Researcher: The target is a bacterial Dabb family protein, and the binder is a 63-residue minibinder.

Target sequence: MGLPSIENRTVGDCIKHIVMWSVAGANETEKDQAAAAIKLRFEGLRGLIPGLLHLEIGVDFSRVSYACDVVLYSEFSSKEALAAYATHPAHLKVRDELEGMRIARHQVDYVQDGEAVASSSGRALSSAV

Starting binder: QKYKDTDEIFQAGFDIYFDGKENGDKAKGKKEFEELMKEAEKQFPNDKSALSFIYFLYRVLFR

Modelled complex:
Amino acid sequence: MGLPSIENRTVGDCIKHIVMWSVAGANETEKDQAAAAIKLRFEGLRGLIPGLLHLEIGVDFSRVSYACDVVLYSEFSSKEALAAYATHPAHLKVRDELEGMRIARHQVDYVQDGEAVASSSGRALSSAV
Amino acid sequence: QKYKDTDEIFQAGFDIYFDGKENGDKAKGKKEFEELMKEAEKQFPNDKSALSFIYFLYRVLFR
């Protein structure tokens, strides 16, 4: 009887899905309200999307001329999970609700390699939902 | 109280909008949202930030 194997599981690389928008609004109050609506609706997807490990809406405070207004920072367990999210009914509902509030979109999807956990691997390896 | 808190009112507003649009009856959705705003005024009359937010949602969703 050998030691319990950690199960030579290949820890899947974490997929980062990062989207930035400018928001609609006639003045700063309306832009703040658009950002709040985006935050409320996207963060409400937590726990509803298979493979969504983390989701956060950040609101820009810098107000420099080249800043976007809001950022979606999200993490998925796999590229397949990210692809399924794109067409998930709960996500599509949120996109439909927010359509008039987001003016410009910029996006980066990338793979975070697994080496980041070498010195404290226990926490990263146990981060499945 | 019909709604536990203002977040429930905001979520109800989005549901009303989505259901009206999905069923091809945005005019019905708009009327239901107007009733929701009246309910918000009754239930949370002193929460000016929440009332301002629900009025903002009405303007943007039913533009």

Where do they meet?

Modeller: At a site formed by the target's helical stretches from Glu30 to Arg41 and Lys93 to Leu98, plus the loop from Glu99 to Met101. All structures and binding outcomes here are computed, not measured.

On binder helix 1, Phe10 rests against target Leu40, Phe14 against Arg41 and Glu97, Tyr17 against Glu97, and Phe18 against Lys93 and Asp96. Binder Asp15 forms a salt bridge with target Lys93, as Lys21 does with Asp96 and Glu99. On binder helix 3, Phe53 and Phe56 cover the surface around target Gln33, Ser52 hydrogen-bonds to that glutamine, Arg59 pairs with target Glu30, and Val60 meets target Met101.

Researcher: Each round builds on the best design so far. Is binding lower or higher after D7I/S52K?

Modeller: Much lower, by prediction. Binder Ile7 sits against target Leu40, which Asp7 only grazes, but Lys52 loses serine's hydrogen bond to target Gln33. That loss may outweigh the added hydrophobic contact, though the swaps aren't separated.

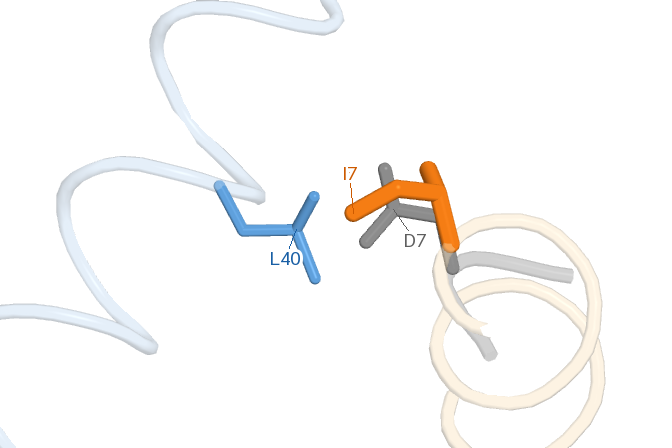
D7I beside target Leu40, with the old side chain gray, the new one orange and target residues blue. The close-ups each come from a single predicted structure, whose polar contacts are dashed; a bond that most other predictions lack is treated as absent in the text.

Researcher: Is F10R/R59K a stronger or weaker binder than the starting design?

Modeller: It is predicted to be far weaker. The variant has no reliable placement, so its contacts are unknown. Arginine puts a charge where Phe10 meets the target's hydrophobic Leu40, and lysine alters the partner of target Glu30; either could hurt.

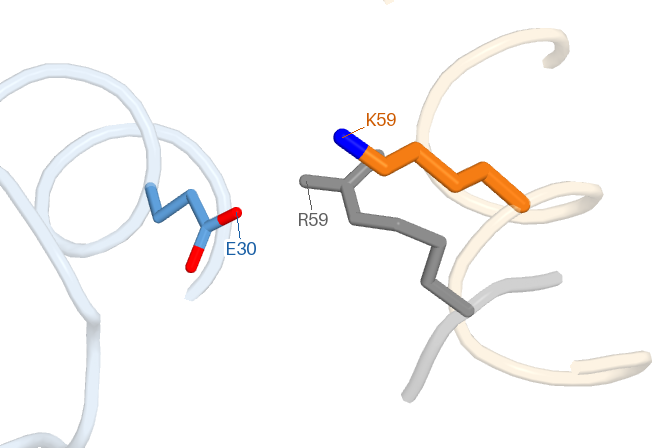
R59K beside target Glu30.

Researcher: How does predicted affinity change with F10Y/Y17S?

Modeller: Predicted affinity falls. Binder Tyr10 still touches target Leu40, but the small Ser17 gives up tyrosine's contact with target Glu97. Binder Lys21 also trades its packing and salt bridge with target Asp96 for a hydrogen bond to that residue's backbone, so this end of the helix may be held more loosely.

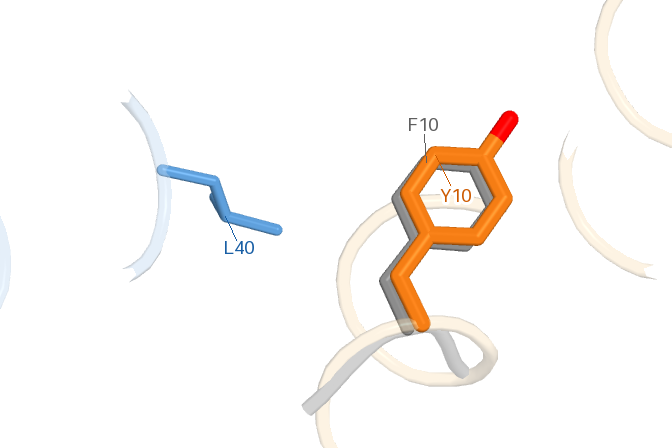
F10Y beside target Leu40.

Researcher: Is F18Q/F56N deleterious to binding?

Modeller: Yes, severely so in the prediction. Polar amides replace the rings lying against target Lys93 and Asp96 and against target Glu30, Gln33 and Ala34. No dependable pose emerges, but lost packing surface on both binder helices is a plausible cause.

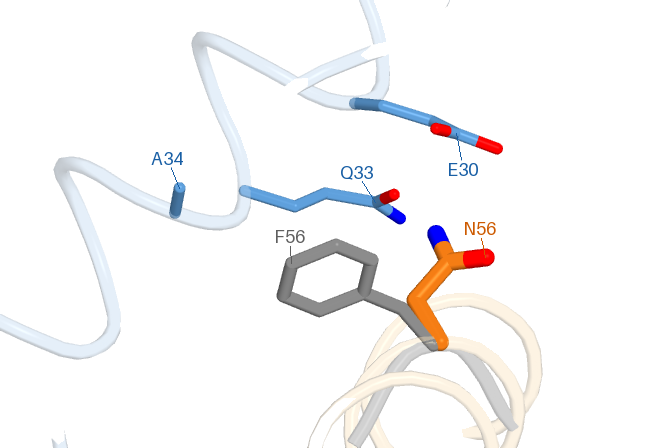
F56N laid onto the earlier design's pose, with target Glu30, Gln33 and Ala34.

Researcher: Does D7A/D15H outperform the best design so far?

Modeller: No, it is predicted to underperform badly. Binder Asp7 has little contact to lose, whereas histidine removes the negative charge that Asp15 offers target Lys93. That makes D15H the likelier cause, although the variant's pose is too uncertain to check.

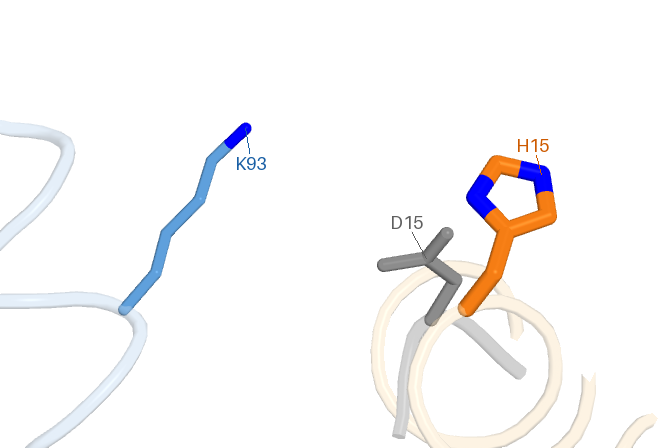
D15H beside target Lys93.

Researcher: I'm worried F53V/F56H might wreck binding. Should I be?

Modeller: Yes, binding is predicted to worsen sharply. Binder Phe53 covers target Gln33, Ala36 and Ala37, with Phe56 alongside. Alanines leave room for broad hydrophobic rings, which a smaller valine and a more polar histidine may replace poorly. Without a trustworthy pose, that remains an inference.

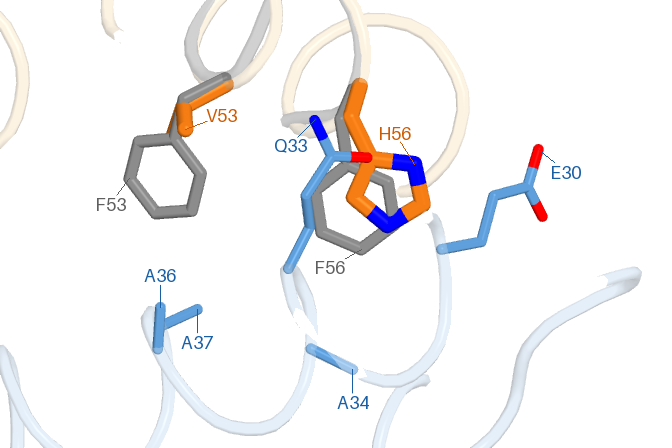
F53V and F56H laid onto the earlier design's pose, with target Glu30, Gln33, Ala34, Ala36 and Ala37.

Researcher: Is binding lower or higher after F53Y/R59K?

Modeller: Predicted binding is much lower, although both swaps are conservative. The binder can't be placed with confidence. Tyrosine's hydroxyl may be unwelcome near target Ala36 and Ala37, or lysine may engage target Glu30 less well than arginine's broad charged group.

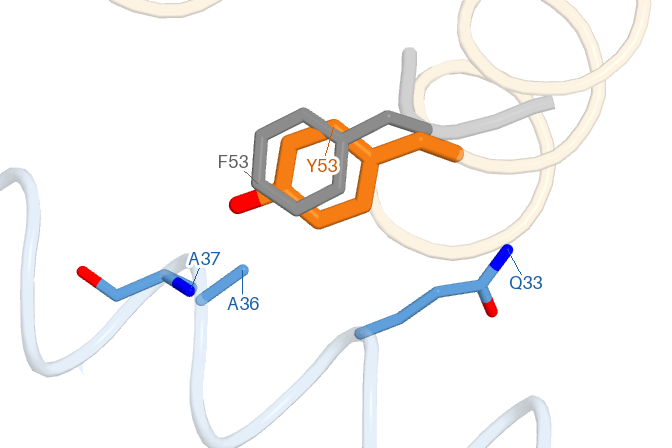
F53Y with target Gln33, Ala36 and Ala37.

Researcher: Is F18W/F56M stronger or weaker than the best design so far?

Modeller: Far weaker, as modelled. Tryptophan enlarges the binder ring beside target Lys93 and Asp96, while flexible methionine replaces the flat ring over target Gln33. The new contacts are unresolved, but hydrophobicity alone seems insufficient for this pair of positions.

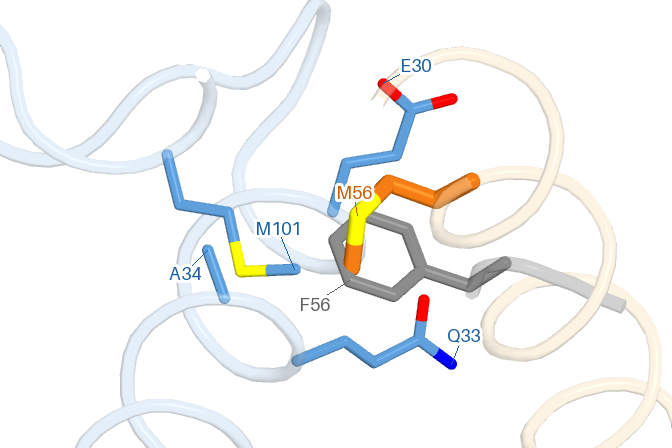
F56M with target Glu30, Gln33, Ala34 and Met101.

Researcher: Describe the change in predicted affinity from F18W/F56A.

Modeller: Predicted affinity falls steeply, again without a settled pose. Alanine leaves only a methyl group where binder Phe56 spans target Glu30, Gln33 and Ala34. Since this round and the previous one both add Trp18 and remove Phe56, the effects can't be separated.

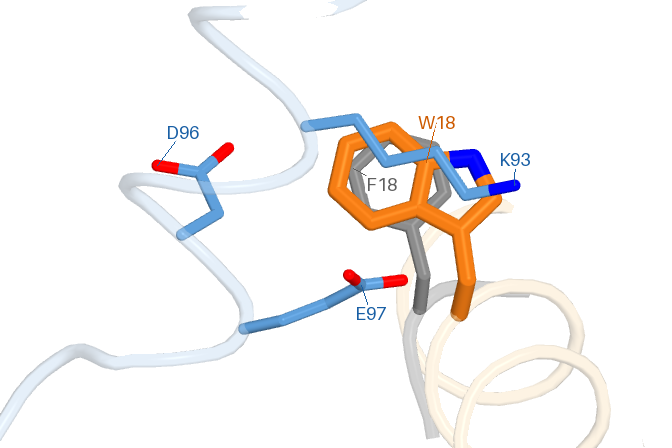
F18W with target Lys93, Asp96 and Glu97.

Researcher: Is F10L/F18Y deleterious to binding?

Modeller: Yes, it is computed to be strongly deleterious. Yet binder Leu10 still meets target Leu40, and Tyr18 still lies against target Lys93 and Asp96. The contacts don't explain the drop, and the starting design stays in place.

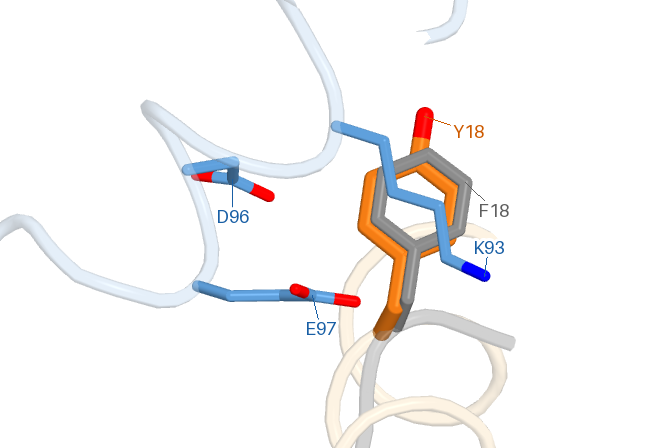
F18Y with target Lys93, Asp96 and Glu97.

Researcher: Does F18Y/K28A outperform the starting design?

Modeller: Yes, it is predicted to outperform it, and both swaps carry forward. Binder Tyr18 keeps the contacts with target Lys93 and Asp96, and its hydroxyl may suit those charged surroundings. Position 28, on binder helix 2, has no lasting target contact as lysine or alanine, so the source of the gain is unclear. The result does cast suspicion on Leu10 in the previous round.

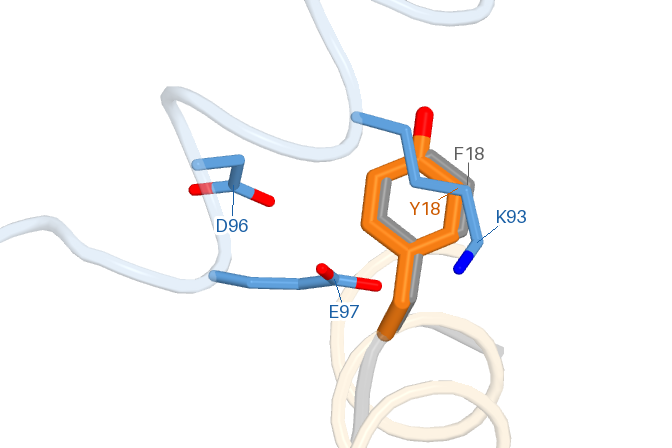
F18Y beside target Lys93, Asp96 and Glu97.

Researcher: Should I worry that D15Q/R59K might wreck binding?

Modeller: Yes, binding is predicted to worsen greatly. Binder Gln15 avoids the like-charge pairing with target Glu97 but reduces the salt bridge with target Lys93 to a hydrogen bond. Lys59 still bridges to target Glu30. Elsewhere, binder Tyr18 loses target Asp96, and the Ser52 backbone gains a hydrogen bond to target Gln33. The missing charge at 15 may matter, though Lys59 isn't cleared.

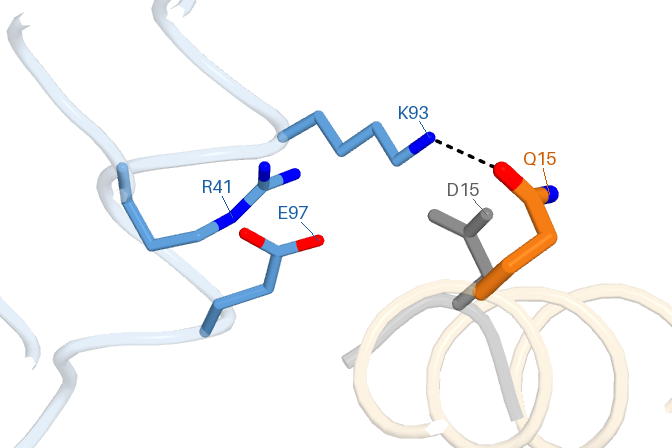
D15Q with target Arg41, Lys93 and Glu97.

Researcher: Is binding lower or higher after D15R/V60L?

Modeller: Much lower, in the prediction. Binder Arg15 loses the bridge to target Lys93 and finds no stable partner, perhaps because like charges repel. Leu60 keeps valine's contact with target Met101. Helix 3 gains some contacts, but on helix 1, Phe10 loses target Leu40, Tyr18 loses target Asp96, and Lys21 loses its bridge to target Glu99.

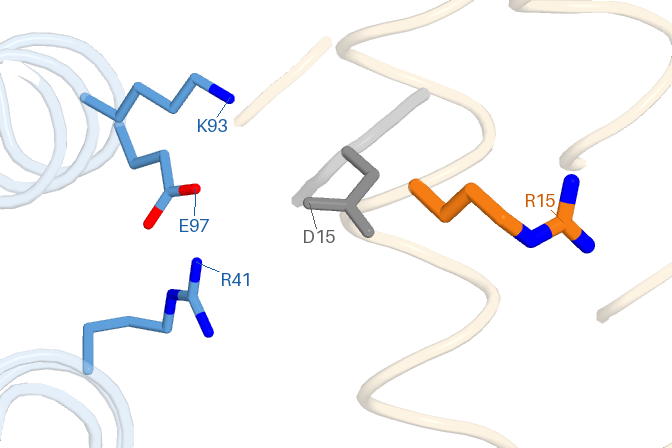
D15R with target Arg41, Lys93 and Glu97.

Researcher: Is Q11N/V60F stronger or weaker than the best design so far?

Modeller: Far stronger, as predicted from the structure, and both swaps carry forward. Binder Gln11 only brushes target Leu40 and Arg41, whereas the shorter Asn11 nestles against Leu40 and hydrogen-bonds to Arg41. Phe60 reaches target Gly100 as well as Met101. Binder Asp15 also gains a salt bridge to target Arg41, Asp7 settles against target Leu40, and Tyr18 reaches target Glu97. Both helices seem better seated, but this round can't divide the credit.

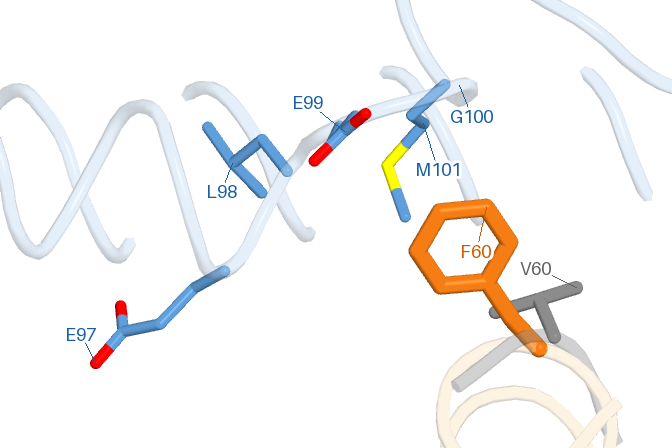
V60F with target Glu97, Leu98, Glu99, Gly100 and Met101.

Researcher: What happens to predicted affinity with F56N/R63N?

Modeller: Predicted affinity falls a long way. Binder Phe56 now spans target Glu30, Gln33, Ala34 and Met101, while Asn56 holds only Gln33, albeit with a hydrogen bond. Asn63, in the binder's tail, also loses arginine's hydrogen bond to the backbone of target Glu99. A new polar bond apparently can't repay those losses.

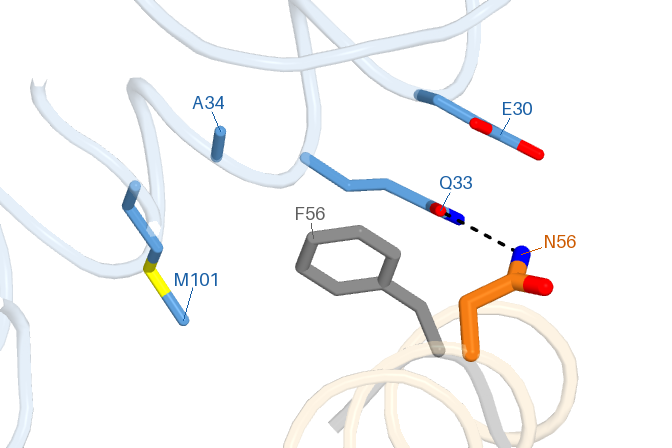
F56N with target Glu30, Gln33, Ala34 and Met101.

Researcher: Is Y18F/F60V deleterious to binding?

Modeller: No, it is predicted to be about neutral, and neither reversion is kept. Binder Phe18 loses target Glu97, Val60 loses target Gly100, and Phe14 takes over from Phe56 against target Met101. This variant differs from the start only by Q11N/K28A, which suggests those swaps carry much of the predicted gain.

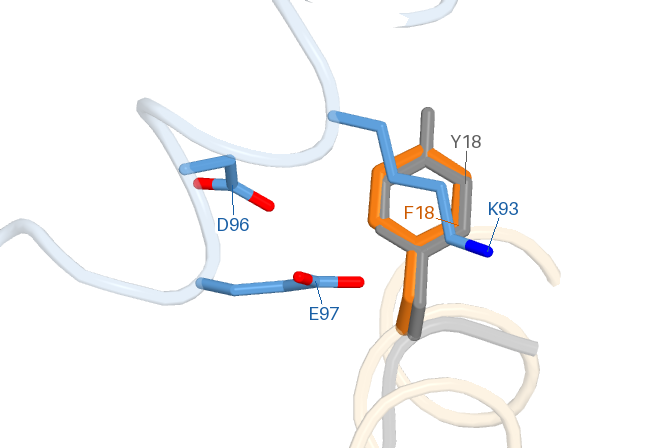
Y18F with target Lys93, Asp96 and Glu97.

Researcher: Does D7I/F60L outperform the best design so far?

Modeller: No, it is predicted to underperform. Binder Ile7 touches target Leu40, as Asp7 already does, and Leu60 keeps target Met101 but loses Gly100. Binder Phe14, Tyr18 and Phe56 lose target Leu98, Glu97 and Met101, respectively. Since the previous round tolerates a smaller residue at 60, Ile7 may share the blame.

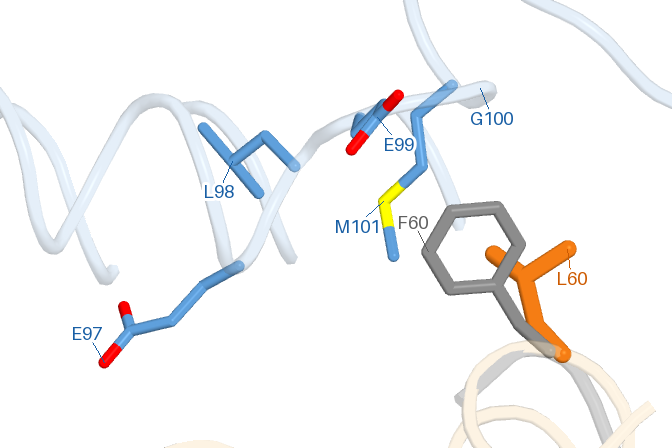
F60L with target Glu97, Leu98, Glu99, Gly100 and Met101.

Researcher: I'm worried F56H/R63Y might wreck binding. Should I be?

Modeller: Yes, binding is predicted to be far worse. Binder His56 touches only target Gln33, Tyr63 drops the bond to the backbone of target Glu99, and Phe53 slips off target Ala36, although Phe14 gains target Ala37. Histidine's smaller, more polar ring seems a poor substitute for phenylalanine's, but as with F56N/R63N, losing Arg63 could contribute too.

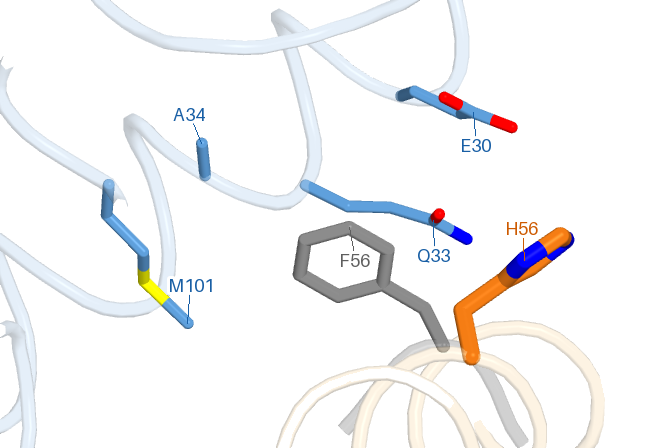
F56H with target Glu30, Gln33, Ala34 and Met101.

Researcher: Is binding lower or higher after F53Q/F60Q?

Modeller: Neither; predicted binding is essentially the same, and the swaps aren't kept. Binder Gln53 gives up target Ala36 and Ala37 but stays against Gln33 and hydrogen-bonds to its backbone. Gln60 still meets target Met101, which Phe56 loses, and Phe14 picks up target Ala37. The new contacts may offset the lost ones.

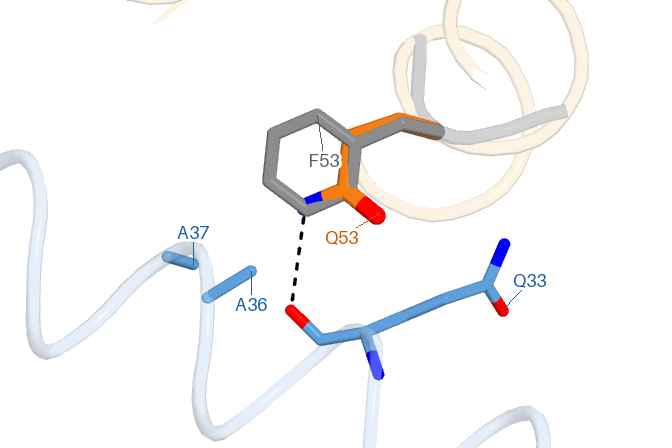
F53Q with target Gln33, Ala36 and Ala37.

Researcher: Which design is best overall?

Modeller: The one carrying Q11N/F18Y/K28A/V60F. It is predicted to bind far better than the start, with a confidently modelled interface.

Final binder: QKYKDTDEIFNAGFDIYYDGKENGDKAAGKKEFEELMKEAEKQFPNDKSALSFIYFLYRFLFR

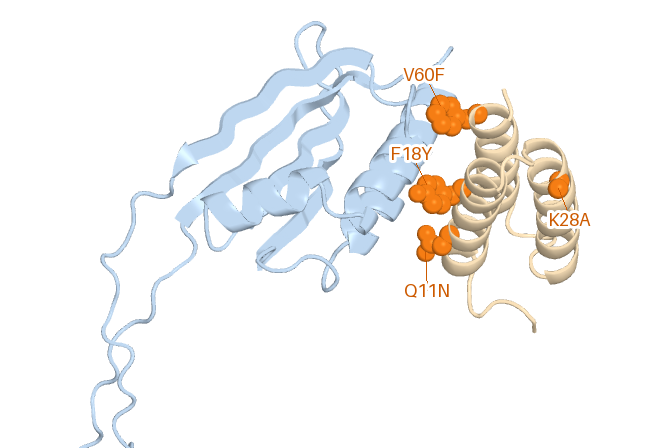
The final complex, with the target pale blue, the binder pale orange and the side chains that differ from the start as orange spheres.

Researcher: What does this target want from a binder?

Modeller: The predictions favor aromatic packing flanked by matched polar groups, though paired swaps leave individual roles tentative. On binder helix 1, that means Phe10 against target Leu40, Phe14 against Arg41, Glu97 and Leu98, and a short amide at 11 for Arg41. It also means an acid at 15 between target Arg41 and Lys93, and phenylalanine or tyrosine at 18.

On binder helix 3 and its tail, they favor Phe56 across the surface around target Gln33, with Ser52, Arg59 and Arg63 engaging target Gln33, Glu30 and the Glu99 backbone, respectively. Binder positions 53 and 60 allow some latitude, including glutamine at both together. The predictions argue against removing the charge at 15, replacing Phe10 or Phe56, or assuming that a conservative swap is harmless.